# Editing a minibinder around a tyrosine on a gluconate 2-dehydrogenase subunit 3 family protein

A tyrosine stood out at this site, projecting from a helix with small alanines and a valine along the preceding turns and a methionine in a nearby loop. It belonged to a gluconate 2-dehydrogenase subunit 3 family protein from Gammaproteobacteria, shown here as a sequence that may cover only one domain. None of the binders was made or assayed, so every structure and outcome is a computed prediction.

Target: MGDDVISSDRGLAGVERELLRSFAGAVIPASTEYAVPGADDEAIAADIVEGAAGSAAEVAASLAALDALSKDSRGAGFVALDTAGRLAVAETFRSAHRELAAPLVALVAQCYYRDERVMASLGMEPRPPYPDGFEVEQGDWSLLDPVRRRERMYR

Starting binder, 63 residues: SEKEKRLLEVFREFIKEFIDNPEINIKEFAKKHGVDVEDFKKFLKKLLGQSILLFDFFEQLLQ

Computed backbone of the complex, before any changes:
Amino acid sequence: MGDDVISSDRGLAGVERELLRSFAGAVIPASTEYAVPGADDEAIAADIVEGAAGSAAEVAASLAALDALSKDSRGAGFVALDTAGRLAVAETFRSAHRELAAPLVALVAQCYYRDERVMASLGMEPRPPYPDGFEVEQGDWSLLDPVRRRERMYR
Amino acid sequence: SEKEKRLLEVFREFIKEFIDNPEINIKEFAKKHGVDVEDFKKFLKKLLGQSILLFDFFEQLLQ
């Protein structure tokens, strides 16, 4: 009962959601340098799946091609590969099937950069300054600029 | 450095537009914001270096 399958009309099957999440993690792994999640984070992956709903057929077809490439080149489905294997297959997919890969990467990136933790790591709104007072500037160099000194919300 | 602070601010503005328009032209965006295109590309590589697929995707938006 712990699985968050609130709606059966998300557009992507469970296998396709696993493929998309695994691909997202290969595109944007967690950053130890900036202490932010990767795009395979549970919340970000859910947003990506939701973002795919309007083009689910195209996304599913691209994921099927990714998985076929994985099986053909590595002998196993993409989700079954380790981190290095997923990255290698994803890189081959991007170069060999650019027209299929580019929309997936775009979707992943759009959803990733909407995440509050990711935005906060860049010193951006929409981190809510009022309810939670979050003050992390870890990992960013050169964030001591005059614009922020003038803004009263984070002084 | 001052250049890196500017590049980070330009990147933040780029992200605000990219979220709604993933076909944004990075070259024209850098030019509009008064930063050198090659400097911006180097900054992106430094910032996104662990995300090679993402960096390459953004670099392709220079077409």

The tyrosine was the target's Y113, and the starting binder approached it from two helices. Helix 1 placed F11, I15 and I19 against it, while binder F18 lay on the target's A109 and Q110. Helix 4 reached it with L54 and F58. From that same helix, L53 settled among the target's A26, V27, A90, E91 and R94, F57 covered the target's V105 and A106, and D56 formed a salt bridge with the target's R94.

In each round, a script edited the best design so far, called the parent, and the variant was compared with it.

## Round 1: L8M

L8M was favored by the calculation and was carried forward. Leucine at this helix 1 position had made no steady contact, whereas methionine packed against the target's L122. Its longer, flexible side chain probably reached a nonpolar surface that leucine could not, outweighing the loss of binder R12's contact with the target's G123.

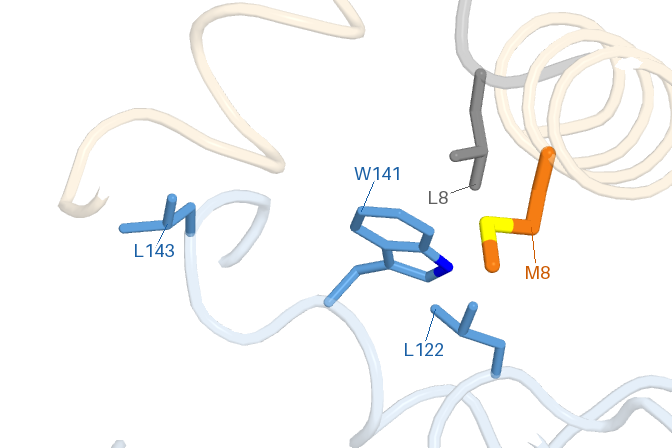
L8M near the target's L122, W141 and L143, with the old side chain in gray, the new one in orange and target residues in blue. These views use one predicted model apiece and draw its polar contacts as dashes; the text goes by what most predictions agree on, which may be fewer bonds.

## Round 2: Q50E and F57W

With Q50E and F57W, the modelled interface deteriorated, and the parent was kept. Loop residue Q50 had only grazed the target's P29 and S31, and glutamate brought a negative charge close to the target's E33. On helix 4, tryptophan still covered the target's V105 and A106 but lost phenylalanine's contact with A102. Charge repulsion, a poorly fitting ring or both could have been responsible.

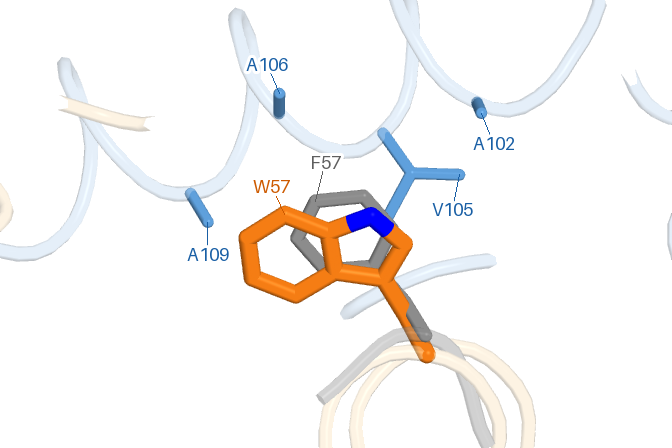
F57W beside the target's A102, V105, A106 and A109.

## Round 3: L48A and L54E

The calculation strongly disfavored L48A with L54E. Binder L48, on helix 3, had brushed the target's Y113, and L54 had packed against both I28 and Y113. Neither replacement held a steady contact. The pose shifted, and binder L53 lost the target's A26, A90 and E91. Putting a carboxylate on a nonpolar surface was the likelier cause, although the edits were not separated.

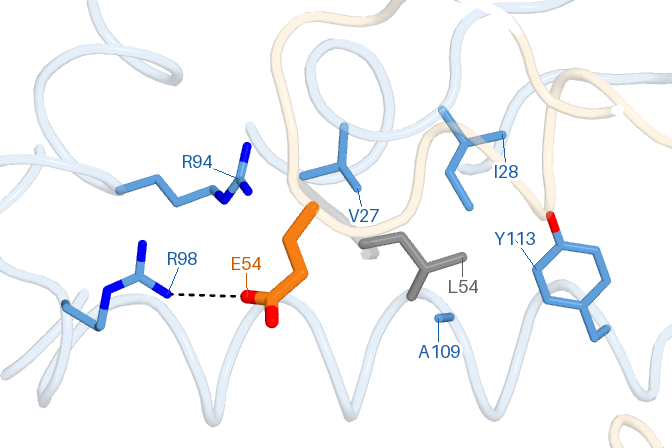
L54E among the target's V27, I28, R94, R98, A109 and Y113.

## Round 4: S51A and Q60D

S51A and Q60D improved the modelled interface, and both entered the parent. Alanine, like the loop serine before it, only skimmed the target's V27, I28 and P29. On helix 4, Q60 had scarcely met the target's R94 and R98, but aspartate formed salt bridges with both. Binder D56 also gained a backbone hydrogen bond with R94. Charge pairing offered a natural explanation, though the alanine may have contributed.

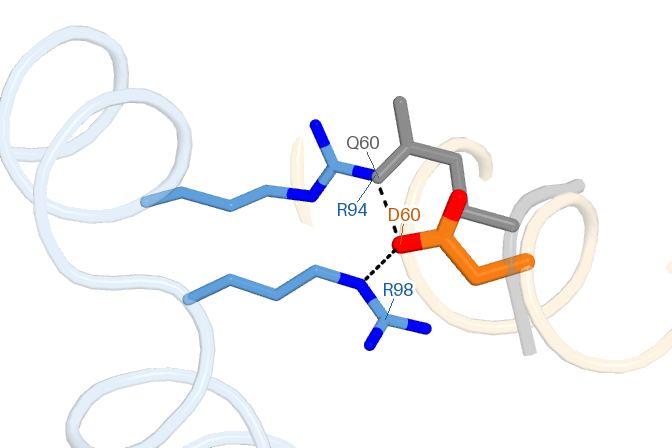
Q60D with the target's R94 and R98.

## Round 5: E4M and F57L

The pair E4M and F57L was heavily disfavored. Binder position 4 had no steady contact with either side chain. At 57, leucine touched the target's A102 and V105 but gave up A106. As the pose moved, binder L53 lost the target's A26 and L87, and binder I19 lost the backbone hydrogen bond it had been making with the target's R114. A flat ring may have suited this patch of small side chains better than a branched chain.

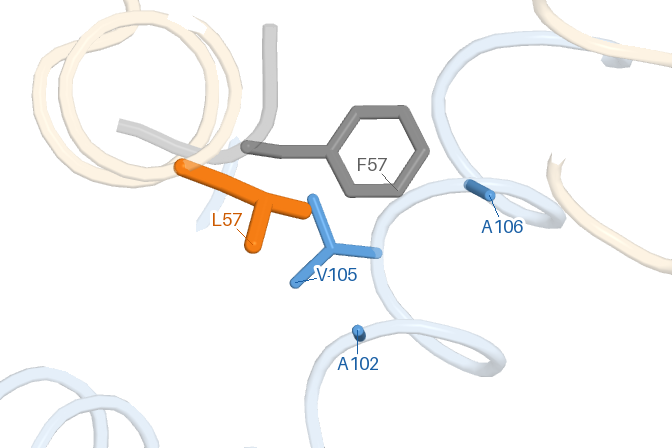
F57L beside the target's A102, V105 and A106.

## Round 6: I15V and P22E

After I15V and P22E, the modelled interface deteriorated sharply. In the parent, I15 had spanned the target's Y113 and M124, and loop residue P22 had rested on the target's Q110. The variant could not be placed with confidence, leaving no new contacts to read. Valine may have been too short, or the loop may have needed proline's rigidity.

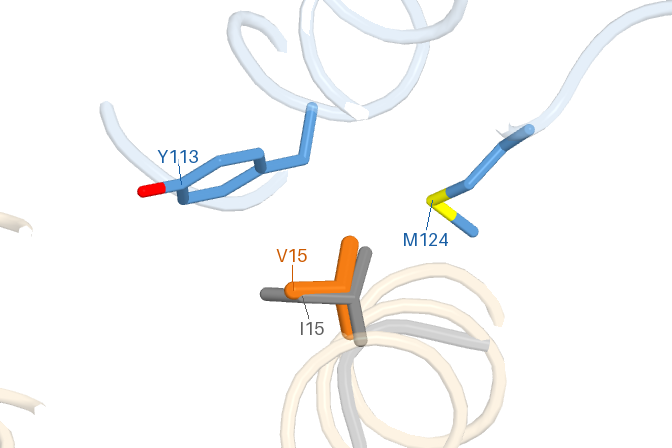
I15V laid onto the parent's pose, with the target's Y113 and M124.

## Round 7: I52E and D56Y

I52E and D56Y, both on helix 4, were disfavored by a wide margin. Glutamate lost isoleucine's light touch on the target's L87 and E91. Tyrosine still packed on the target's R94, but without the backbone hydrogen bond seen with aspartate. The pose shifted, costing binder M8 and R12 their hold on the target's L122, and I19 its bond to R114. Adding an acid near E91 and removing one beside R94 could each have hurt.

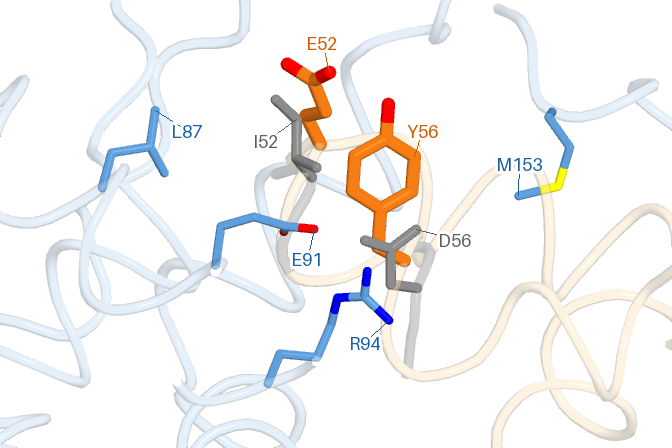
D56Y and I52E near the target's L87, E91, R94 and M153.

## Round 8: F18H and L47W

F18H with L47W was strongly disfavored by the calculation. Binder F18 had lain across the target's A109 and Q110, while L47, on helix 3, had no steady target contact. No reliable pose emerged. Histidine may have been too polar to replace the phenyl ring, or tryptophan too bulky for its surroundings.

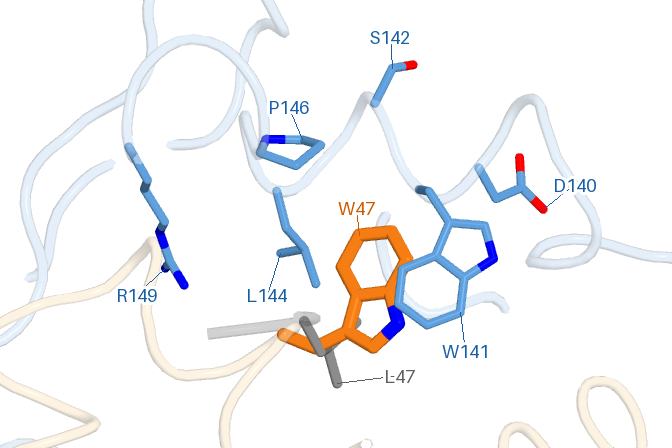
L47W laid onto the parent's pose, near the target's D140, W141, S142, L144, P146 and R149.

## Round 9: L54M

L54M alone made the modelled interface deteriorate severely. Leucine had packed against the target's I28 and Y113, whereas with methionine the binder's position became uncertain. Since both side chains are nonpolar, and glutamate here had also accompanied a large loss, the site probably needed leucine's compact, branched shape as well as its hydrophobicity.

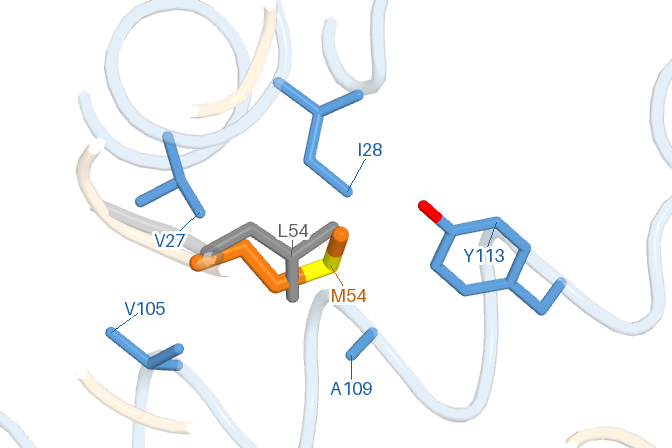
L54M among the target's V27, I28, V105, A109 and Y113.

## Round 10: K46M

The calculation disfavored K46M, and the parent stood. Neither lysine nor methionine at this helix 3 position touched the target steadily. Binder I19 lost its backbone hydrogen bond with the target's R114, but the contacts did not show how the edit brought that about.

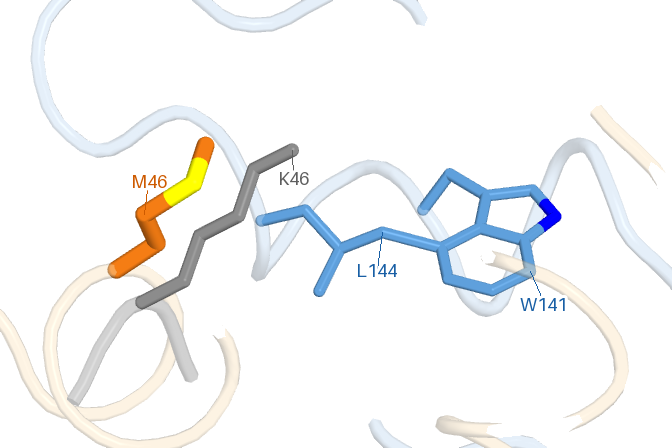
K46M near the target's W141 and L144.

## Round 11: F58I

The modelled interface deteriorated greatly with F58I. Phenylalanine had packed on the target's Y113, and isoleucine found no steady partner, suggesting that the ring's reach mattered. In the shifted pose, binder F57 picked up the target's A102, but I19 and D56 lost their backbone hydrogen bonds with the target's R114 and R94. Binder D56 also came close to the like-charged E91 of the target.

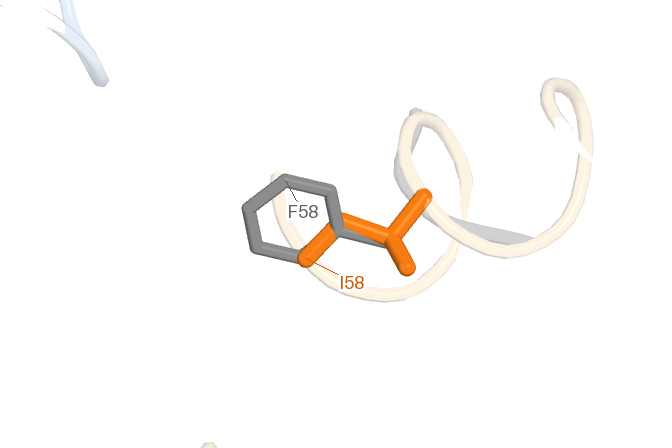
F58I, with the old binder laid onto the new pose and no target residue near enough to draw.

## Round 12: K5R and R12S

Together, K5R and R12S were markedly disfavored. Binder position 5 stayed out of steady contact. R12 had hydrogen-bonded to the backbone of the target's L122 and packed on M124, and serine did neither. The pose shifted, with binder M8 and F11 leaving L122 and K16 leaving M124, although F57 gained the target's A102. The long arginine may have tethered helix 1 to this part of the target.

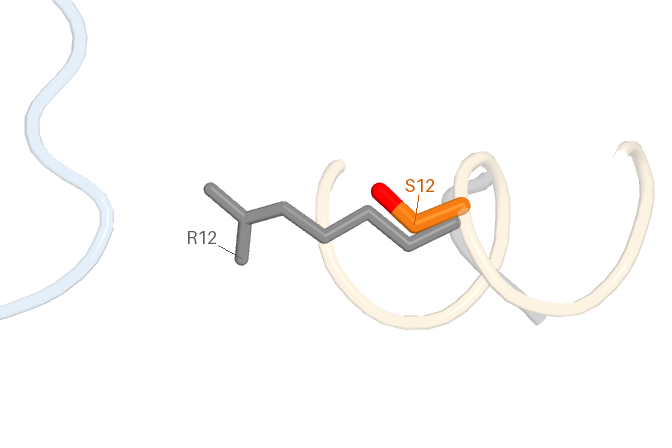
R12S, with the old binder laid onto the new pose and no target residue within drawing range.

## Round 13: K16R and L61M

The calculation favored K16R with L61M, and this variant became the parent. On helix 1, arginine packed on the target's M124 just as lysine had, while position 61 on helix 4 made no steady contact before or after. The broader guanidinium group might have covered the methionine better, but the contacts neither explained the gain nor assigned it to one edit.

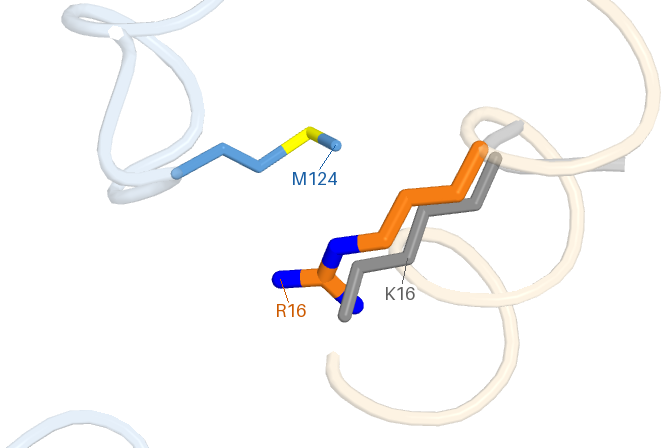
K16R beside the target's M124.

## Round 14: L53P and F57V

L53P and F57V brought a steep deterioration in the modelled interface. Binder L53 had touched the target's A26, V27, L87, A90, E91 and R94, of which proline kept only R94. Valine at 57 kept the target's V105 but lost A106. The pose moved, and binder F11 and D56 stopped packing on the target's Y113 and R94, respectively. Both edits removed nonpolar bulk, and proline may also have distorted helix 4.

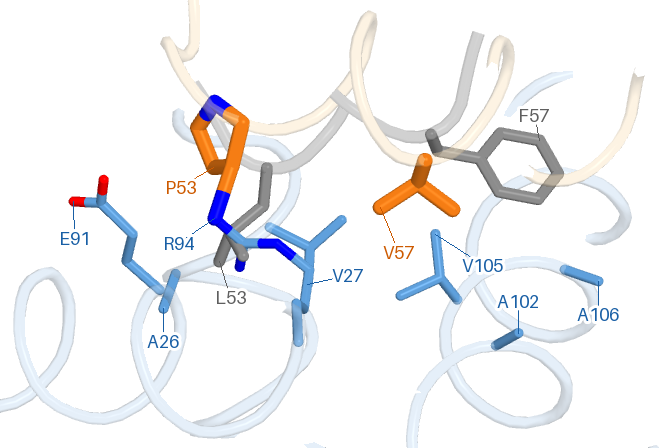
L53P and F57V with the target's A26, V27, E91, R94, A102, V105 and A106.

## Round 15: E9D and L53A

E9D with L53A was also strongly disfavored. Neither acid at binder position 9 made steady contact. Alanine at 53 reached only the target's V27 and R94, and R94 lost both its packing with binder D56 and its salt bridge with D60. Because alanine is comfortable in a helix, the result pointed toward missing side-chain volume, with some doubt left by the second edit.

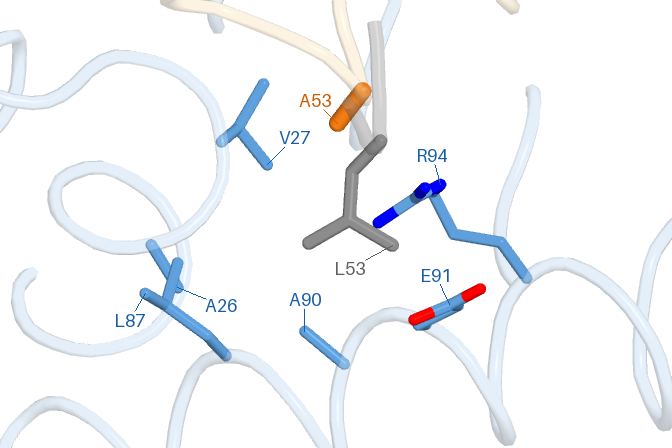
L53A among the target's A26, V27, L87, A90, E91 and R94.

## Round 16: L53I

L53I left the modelled interface essentially unchanged in quality and was not adopted. Isoleucine retained the target's V27, L87, A90 and E91 while giving up A26 and R94, and binder F57 gained the target's A102. Set beside proline and alanine, this suggested that the pocket needed enough nonpolar bulk but tolerated different branching.

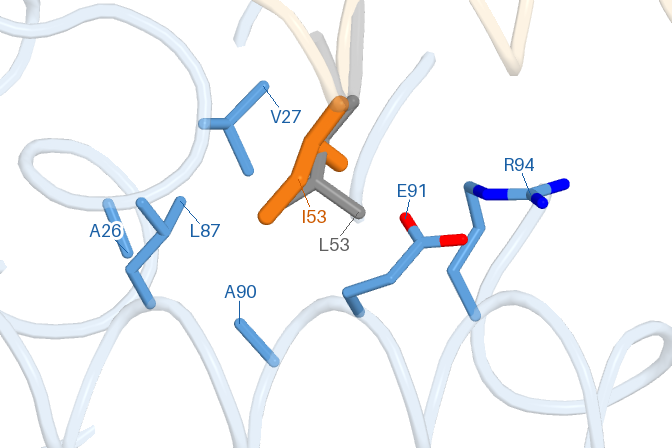
L53I among the target's A26, V27, L87, A90, E91 and R94.

## Round 17: N25D and I26L

N25D and I26L were favored by the calculation, and both were kept. Neither position touched the target steadily, before or after, so the contacts gave no reason for the gain. Aspartate just ahead of helix 2 could have capped that helix, and leucine generally suits a helix better than isoleucine, but an effect on the binder's own fold remained conjecture.

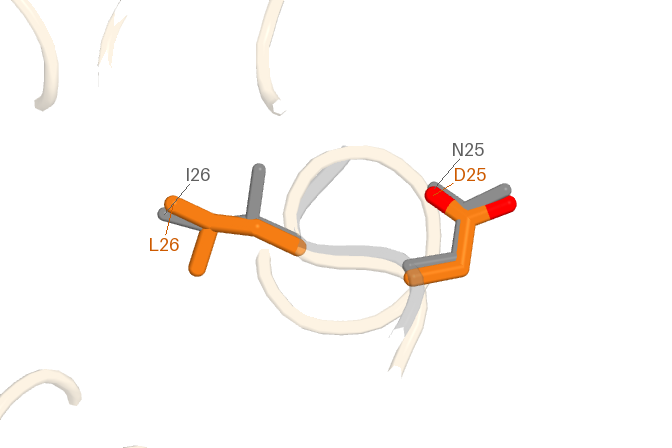
N25D and I26L, with the old binder laid onto the new pose and no target residue close enough to show.

## Round 18: E9Q and F43Y

The calculation was indifferent to E9Q with F43Y, so the parent remained. These positions, on helices 1 and 3, had no steady target contact in either form. Binder R12 gained the target's G123 while M8 lost the target's L122, small changes that may have offset each other.

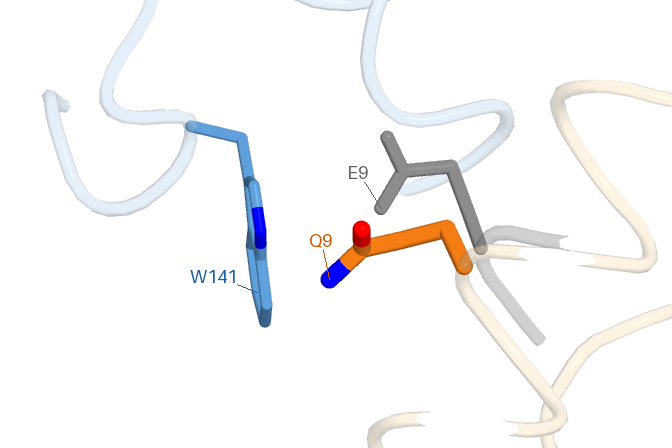
E9Q near the target's W141.

## Round 19: R12D

With R12D, the modelled interface deteriorated drastically. Arginine's hydrogen bond to the backbone of the target's L122 and its packing on M124 disappeared. Aspartate did form salt bridges with the target's R114 and R127, but in a different pose altogether. As with serine, a short side chain apparently could not hold helix 1 in place, and the new charge pairs did not compensate.

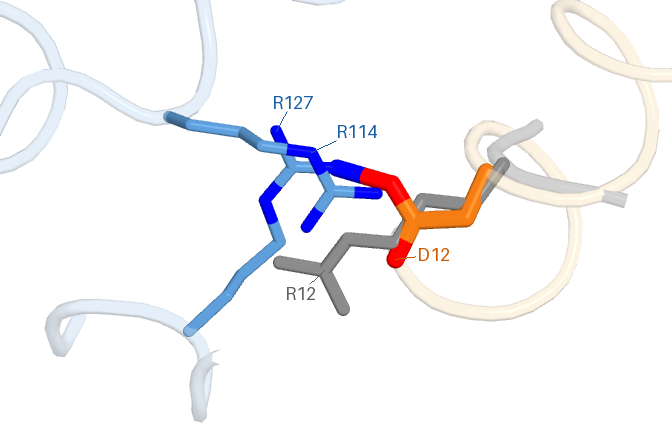
R12D with the target's R114 and R127, the old binder laid onto the new pose.

## The resulting design

The best design was the one from round 17, carrying L8M, K16R, N25D, I26L, S51A, Q60D and L61M. The calculation favored it greatly over the start and modelled its interface with confidence.

Final binder: SEKEKRLMEVFREFIREFIDNPEIDLKEFAKKHGVDVEDFKKFLKKLLGQAILLFDFFEDMLQ

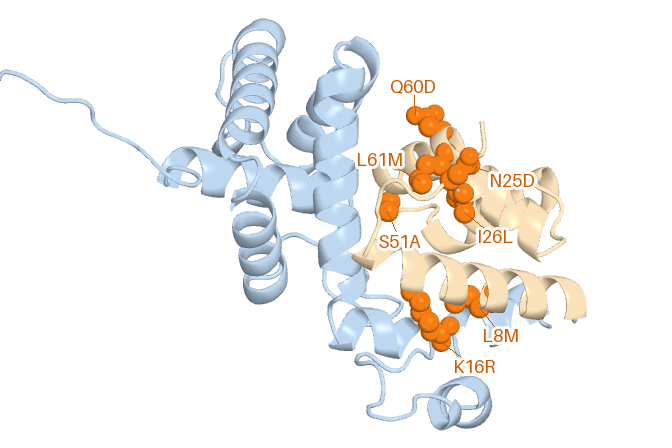
The whole final complex, with the target in pale blue, the binder in pale orange and the side chains that differ from the start as orange spheres.

## What this target wants from a binder

The predictions favored a close nonpolar fit around the target's Y113, supplied by binder I15, I19, L54 and F58. Single edits gave the clearest evidence for leucine at 54 and an aromatic ring at 58. Binder position 53 needed leucine or isoleucine against the target's V27 and A90. Phenylalanine was preferred at binder 57, over the target's V105 and A106, and at 18, over A109 and Q110, although these positions, like I15 and P22, were only changed in paired edits.

At one edge, the predictions favored long side chains on helix 1: methionine at 8 to reach the target's L122, arginine at 12 to bond with its backbone, and arginine or lysine at 16 against the target's M124. At the other, they favored aspartates at binder 56 and 60, both of which formed salt bridges with the target's R94 in the final model.

The changes to avoid, by the same predictions, were shrinking the central nonpolar side chains, altering leucine 54 and shortening arginine 12. Acids placed near the target's E33 or E91 also appeared in disfavored pairs of edits. New salt bridges accompanied a predicted gain only when the surrounding packing was preserved.